User: A phenylalanine on this target, a Fic/DOC family protein from Eubacteriales, is hemmed in by side chains from a 90-residue minibinder. Here are the sequences.

Target: MYPWAGKVRSVDIAKSNMFCKVQFIETQADEIFGKLKNDCYLEGLPKEKFAKKAAYYFSEINALHPFREGNGRTQREFIRQLAYQSGYILHFSAISEQEMVQASIDSFVCNYKKMEALFIKIIKER

Starting binder: MKRLWAMLLILRAFLKQAEKLKERGDDRHPPIINFIFVSAKILERALKKFAKDNGGGGDDDDGRFDLKEVEMMRSLVVAMLREAEEIAEQ

How do they fit together?

Advisor: That residue is the target's Phe108. The binder's Leu8 and Arg12, in helix 1, and Leu76 and Met80, in helix 3, all lie against it. Helix 1 also reaches the target's Phe24 and Glu60, while helix 3 covers the target's Ile105 and Val109. All the structures and binding effects here come from computation rather than measurement. Each design is compared with the template, meaning the best design so far.

User: The binder's Arg24, in helix 1, has no consistent contact with the target. What does R24A do?

Advisor: It is computed to be unfavorable, so the starting binder remains the template. The design has no reliable placement on the target, and the contacts don't explain why.

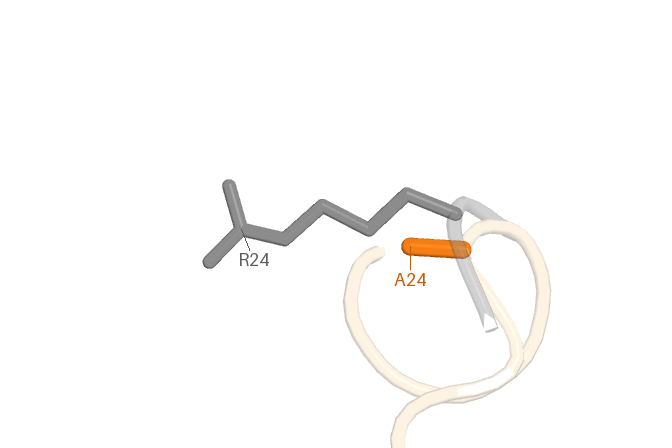
R24A has no target residue near enough to draw; in all close-ups, the old side chain is gray, the new one orange and target residues blue. Dashes in these pictures mark polar contacts in a single prediction; the discussion ignores those that don't recur across predictions.

User: What about F35L with A79L? The binder's Phe35, in helix 2, rests against the target's Asp12, and its Ala79, in helix 3, only grazes the target's Ile105 and Val109.

Advisor: The pair is expected to hurt and is not kept. Again the binder's position on the target is uncertain. One mutation removes an aromatic ring and the other adds bulk close to the target, and either could be responsible.

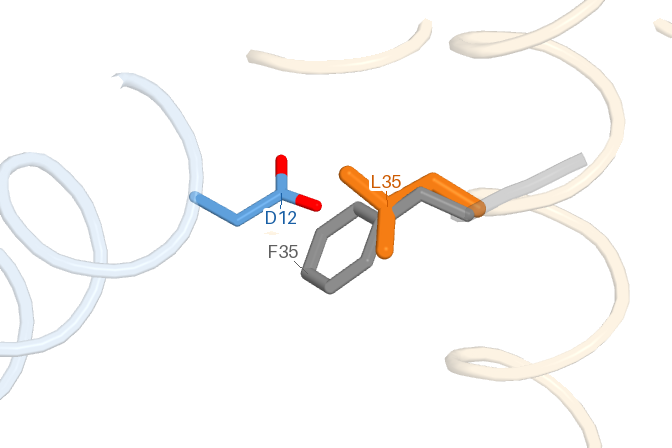
F35L is overlaid on the template's pose, with the target's Asp12.

User: A6L and E19I both fall in helix 1, where neither Ala6 nor Glu19 holds a steady contact with the target. How does that design fare?

Advisor: It is predicted to be highly advantageous and becomes the template. The binder's Leu6 now lies against the target's Lys21, and its Ile19 meets the target's Cys110. The binder's Met80 also picks up the target's Val109. Lysine has a long hydrocarbon stem and cysteine is fairly nonpolar, so both make reasonable partners for a hydrophobic side chain. The gain probably comes from extending the nonpolar face of helix 1, though the credit can't be divided between the mutations.

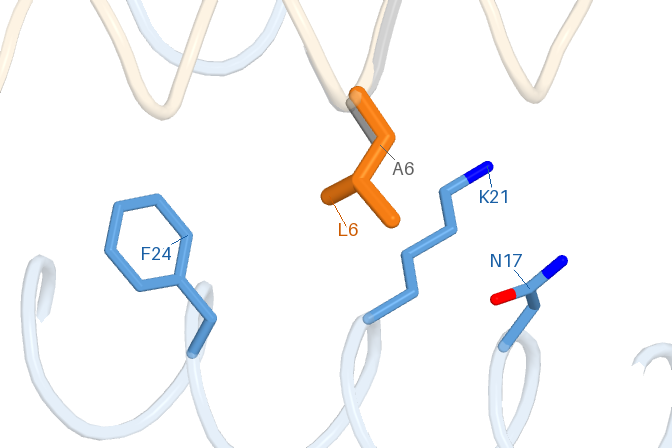
A6L is shown with the target's Asn17, Lys21 and Phe24, the old binder overlaid on the new pose.

User: The binder's Lys2, in the loop before helix 1, has no lasting partner on the target. What happens with K2D?

Advisor: This mutation is expected to help, and it joins A6L and E19I in the template. Asp2 forms a salt bridge with the target's Lys21, and the binder's Leu6 gains contact with the target's Phe24. The likely reason is that a positive charge near the target's lysine gives way to a complementary negative one.

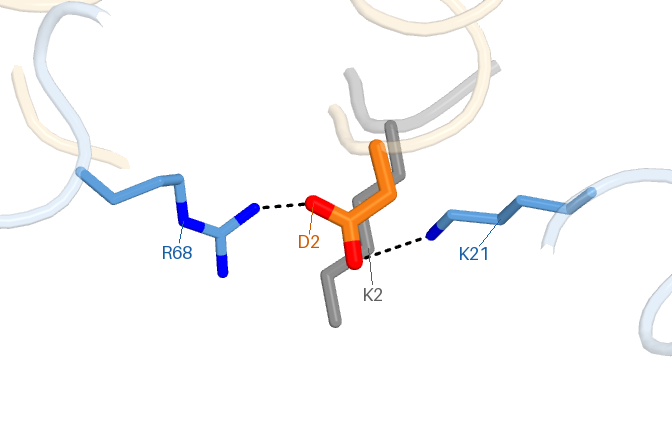
K2D is shown with the target's Lys21 and Arg68.

User: Next door, at the start of helix 1, the binder's Arg3 just brushes the target's Asn17. What about R3E?

Advisor: That reversal is computed to be unfavorable, and Arg3 stays. Glu3 does form a salt bridge with the target's Lys21. Elsewhere, the binder's Lys16 gains the target's Cys110, while its Met72 loses the target's Ile105. Perhaps an acid here competes with Asp2 and tugs the binder slightly out of place. A new salt bridge alone doesn't ensure better predicted binding.

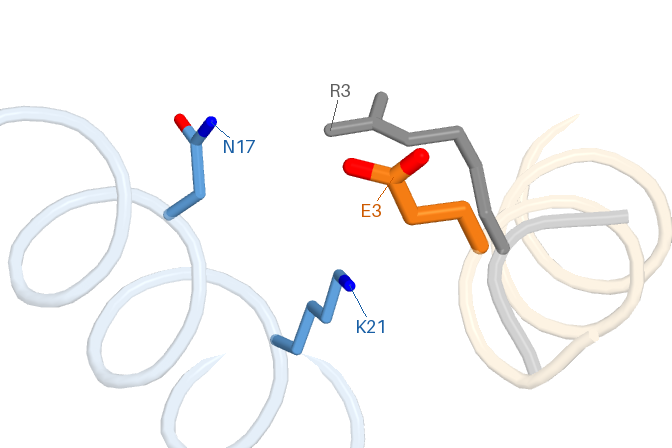
R3E is shown with the target's Asn17 and Lys21.

User: In the current template, the binder's Ala79 sits against the target's Val109. How does A79Y do?

Advisor: It is predicted to be severely damaging and is dropped. Tyr79 hydrogen-bonds to the target's Gln102 and touches Ile105 and Val109, but the binder's Met80 loses its hold on Val109. The ring may prop helix 3 away from a surface that alanine lets it approach closely. A preference for a small residue would also fit the earlier design containing A79L, although that one had a second mutation.

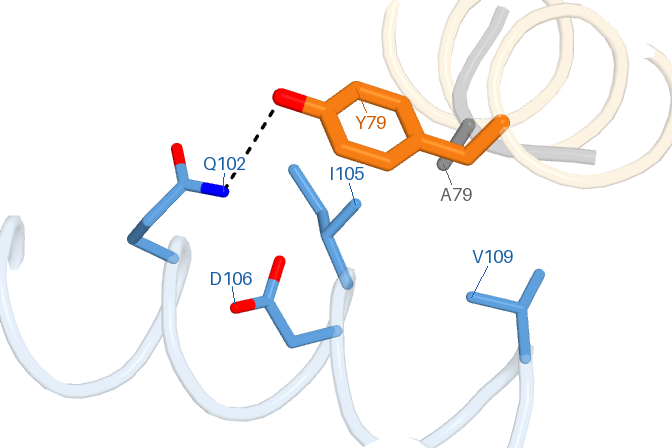
A79Y is shown with the target's Gln102, Ile105, Asp106 and Val109.

User: In helix 1, the binder's Leu8 touches the target's Phe108, and its Leu9 touches the target's Leu64. What do L8N and L9H do together?

Advisor: They are expected to hurt badly, so both leucines remain. Asn8 still meets Phe108. His9 contacts the target's Phe24, Ile25 and Leu64, and hydrogen-bonds to the backbone of Ala63 and Leu64. The binder's Lys16 gains the target's Cys110, but its Ala79 loses Val109. Burying polar groups against these greasy residues probably costs more in lost hydration than the hydrogen bonds repay. This design can't show which mutation matters more.

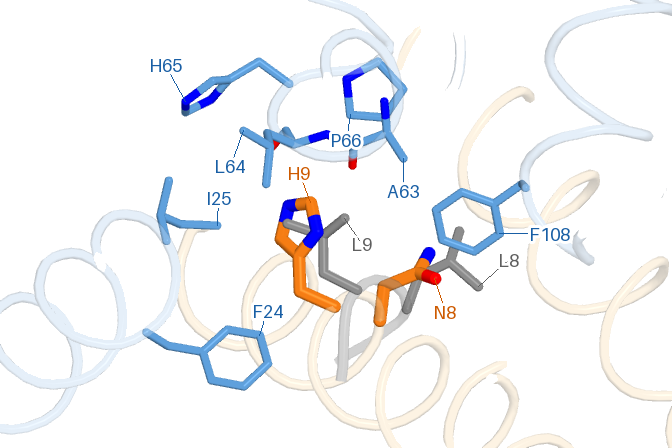
L8N and L9H are shown with the target's Phe24, Ile25, Ala63, Leu64, Pro66 and Phe108.

User: The binder's Arg12, in helix 1, makes a salt bridge with the target's Glu60, lies against Ala63 and Phe108, and hydrogen-bonds to the backbone of Ser107 and Phe108. What is predicted for R12E?

Advisor: The mutation is computed to be strongly unfavorable, and the template keeps its arginine. No dependable binding arrangement emerges. Arginine offers a positive charge, hydrogen-bond donors for backbone carbonyls and a long stem for nonpolar contact. Glutamate is shorter, lacks those donors and would presumably repel Glu60.

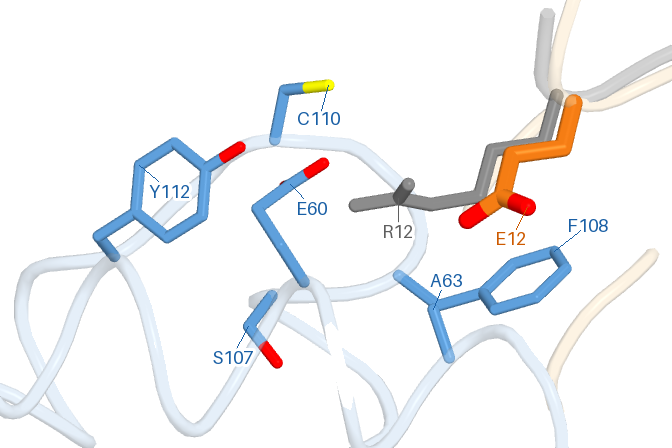
R12E is overlaid on the template's pose, with the target's Glu60, Ala63, Ser107, Phe108, Cys110 and Tyr112.

User: D2E and E83D change length while keeping charge. The binder's Asp2 pairs with the target's Lys21, and its Glu83, in helix 3, rests on the target's Val109. What is the result?

Advisor: Together they are predicted to be very damaging, and neither is kept. Glu2 retains the salt bridge and Asp83 still touches Val109, though the binder's Met80 loses that valine. So small a change in contacts hardly explains so large an effect. Aspartate is less suited to helices than glutamate, which might unsettle helix 3, but the blame can't be assigned to either mutation.

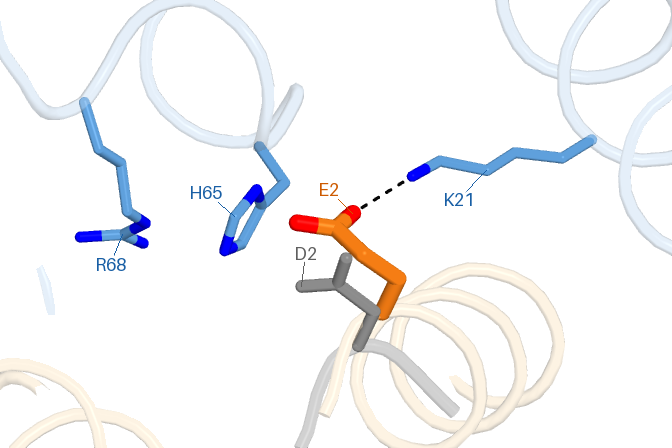
D2E is shown with the target's Lys21, His65 and Arg68.

User: The binder's Met72, in helix 3, leans on the target's Val101 and Ile105. What does M72V do?

Advisor: Valine there is expected to hurt, so methionine stays. Val72 contacts the target's Phe67 instead of Val101 and Ile105. The short, branched side chain probably can't span the gap that a long, flexible methionine fills.

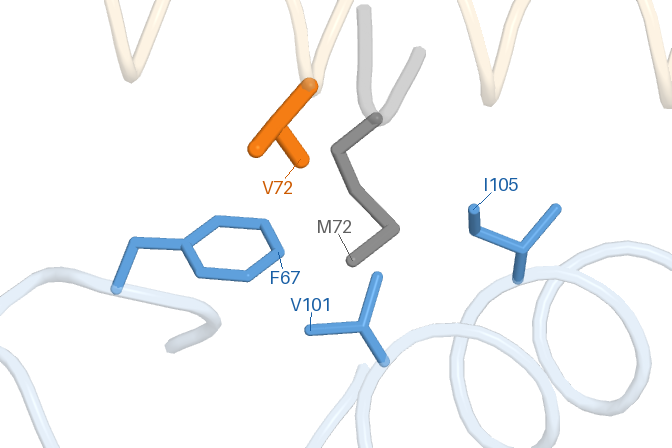
M72V is shown with the target's Phe67, Val101 and Ile105.

User: Back to the binder's Leu8, which lies against the target's Phe108. How about L8V?

Advisor: It is computed to be unfavorable and is set aside. Val8 keeps contact with Phe108, but the binder's Ala79 loses the target's Val109. Valine is still hydrophobic, so the cost may come from its shorter reach or its weaker tendency to form a helix.

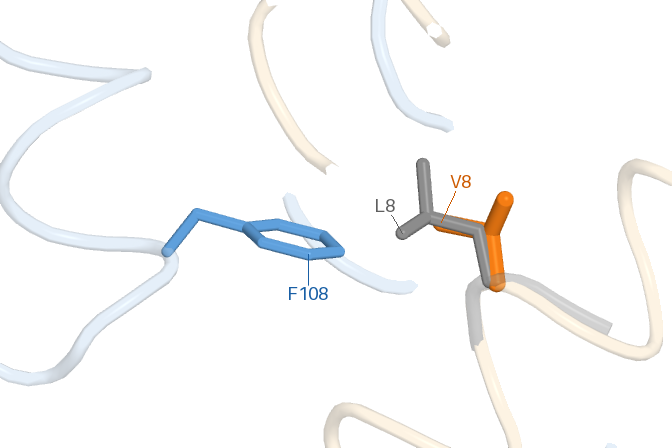
L8V is shown with the target's Phe108.

User: And L8D, replacing that same leucine beside Phe108?

Advisor: That is expected to hurt greatly, and Leu8 remains. The binder no longer has a well-defined place on the target. A carboxylate against an aromatic face would give up water without gaining a charged partner. With valine costing less, and the design containing Asn8 also faring very poorly, this position seems to need nonpolar character first and leucine's shape second.

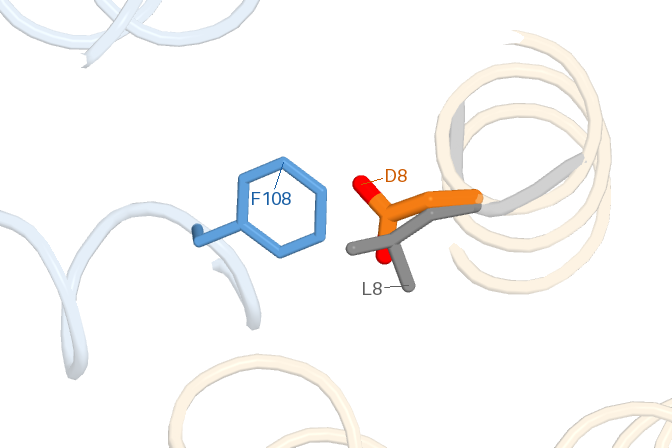
L8D is overlaid on the template's pose, with the target's Phe108.

User: The binder's Lys16, one helical turn past Arg12, also forms a salt bridge with the target's Glu60. What happens with K16W?

Advisor: Tryptophan is predicted to be highly damaging, so the template is unchanged. Trp16 settles against the target's Cys110, the salt bridge disappears, and the binder shifts on the target. The bulky ring probably displaces the helix while leaving Glu60 short of a positive partner.

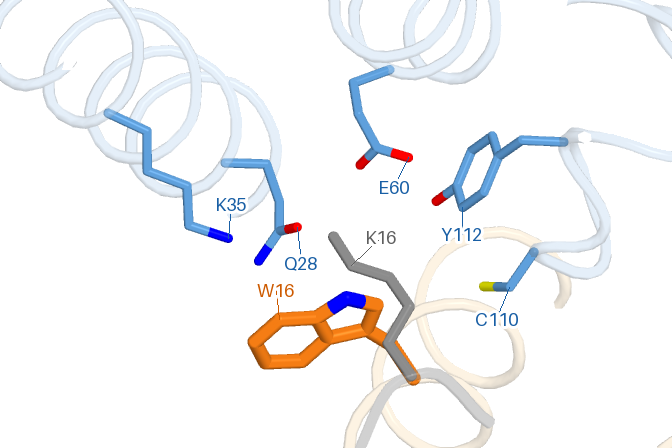
K16W is shown with the target's Gln28, Lys35, Glu60, Cys110 and Tyr112.

User: The binder's Trp5, early in helix 1, covers Pro66 and Phe67 in a loop of the target. What about W5E?

Advisor: The change is computed to be favorable, and W5E enters the template. Glu5 still touches Phe67, and it now lies along the target's Lys21 and forms a salt bridge with it. The binder's Asp2 gains the target's Asn17 and Met18, while its Met72 loses Val101. Removing the large ring may let this end of the helix settle closer. Since Glu3 also reached Lys21 and fared worse, the placement of the acid seems to matter as much as its charge.

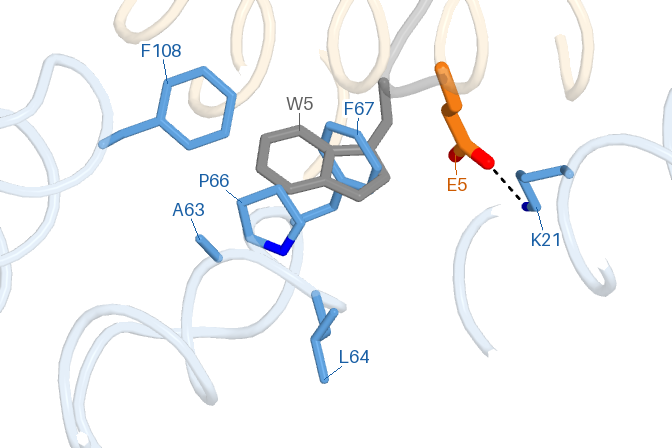
W5E is shown with the target's Lys21, Ala63, Leu64, Pro66, Phe67 and Phe108.

User: In this template, the binder's Leu6 touches the target's Cys20, Lys21 and Phe24, and its Ile10, a turn along helix 1, touches Phe24 too. What do L6D and I10M do?

Advisor: The combination is computed to be very unfavorable and is not carried forward. Asp6 keeps only Lys21, and Met10 has no stable contact with the target. The binder's Leu9 also loses the target's Phe24 and Ile25, and its Asp2 loses Asn17. The hydrophobic cluster around Phe24 appears to come apart, although neither mutation is tested alone.

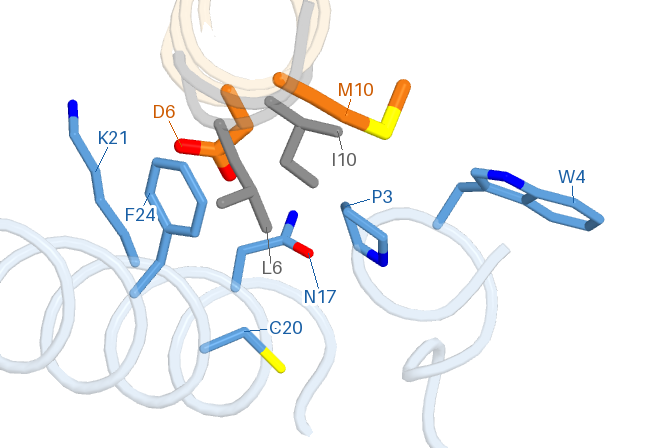
L6D and I10M are shown with the target's Asn17, Cys20, Lys21 and Phe24.

User: The binder's Pro30, in helix 2, makes no regular contact with the target, and its Ser75, in helix 3, only skims the target's Ile105. How do P30T and S75A fare?

Advisor: They are predicted to be tolerated, with about the same result as the template, which stays as it is. Thr30 makes no regular contact either, and Ala75 skims Ile105 just as serine does. Both positions seem to contribute little to the interface.

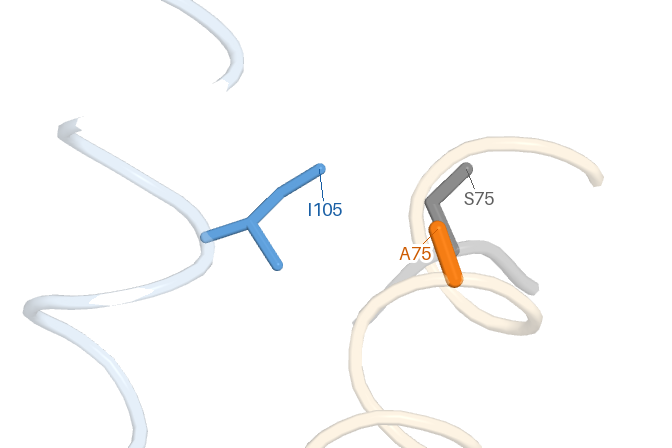
S75A is shown with the target's Ile105.

User: What about I10K, at the binder's isoleucine that rests on the target's Phe24?

Advisor: This mutation is expected to hurt, and Ile10 is retained. Lys10 still touches Phe24, but the binder moves. Its Ala40, Leu43 and Leu47 now meet the target's Val109, Phe108 and Pro66, respectively, while its Leu8 loses Phe108, Met73 loses Phe67 and Leu76 loses Pro66. A charged tip may be a poor fit in the nonpolar cluster, pushing the binder toward a less suitable arrangement.

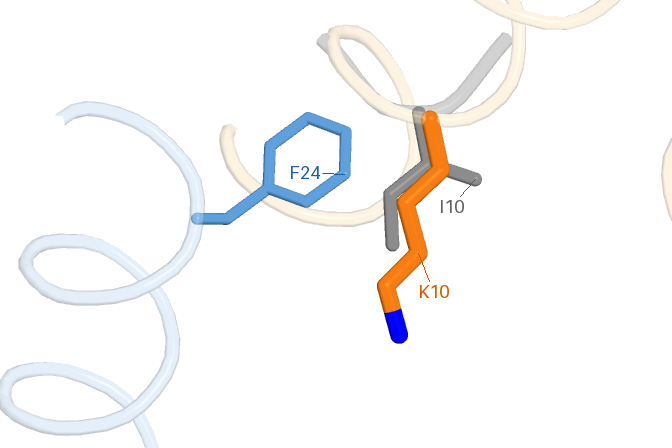
I10K is shown with the target's Phe24.

User: Which design is best overall?

Advisor: The one carrying K2D, W5E, A6L and E19I. It is computed to be far more favorable than the starting binder, and its interface is predicted with confidence.

Final binder: MDRLELMLLILRAFLKQAIKLKERGDDRHPPIINFIFVSAKILERALKKFAKDNGGGGDDDDGRFDLKEVEMMRSLVVAMLREAEEIAEQ

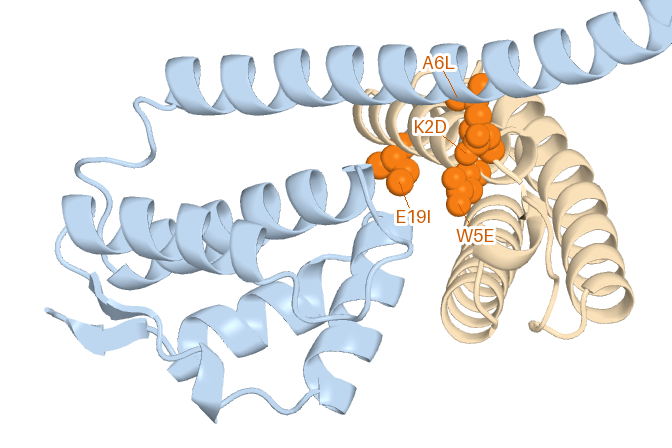
The final complex shows the target in pale blue and the binder in pale orange, with side chains that differ from the start as orange spheres.

User: So what does this target want from a binder?

Advisor: The predictions favor a hydrophobic helical face with precisely placed charges. The binder's Arg12 and Lys16 supply positive partners for the target's Glu60, with the arginine also bonding to the backbone of Ser107 and Phe108. The binder's Asp2 and Glu5 supply negative partners for the target's Lys21.

For nonpolar contact, the predictions favor the binder's Leu8 against the target's Phe108, its Leu6, Leu9 and Ile10 around Phe24, and its Ile19 beside Cys110, though some of these were changed only in pairs. In helix 3, they favor a long side chain at 72 and a small one at 79, with Leu76 and Met80, never mutated, covering the target's Phe108.

They argue against charged or polar groups in the hydrophobic clusters, large rings at 16 or 79, and an acid at 3 or 12. They also disfavor trimming Arg24 to alanine, despite its lack of steady target contact.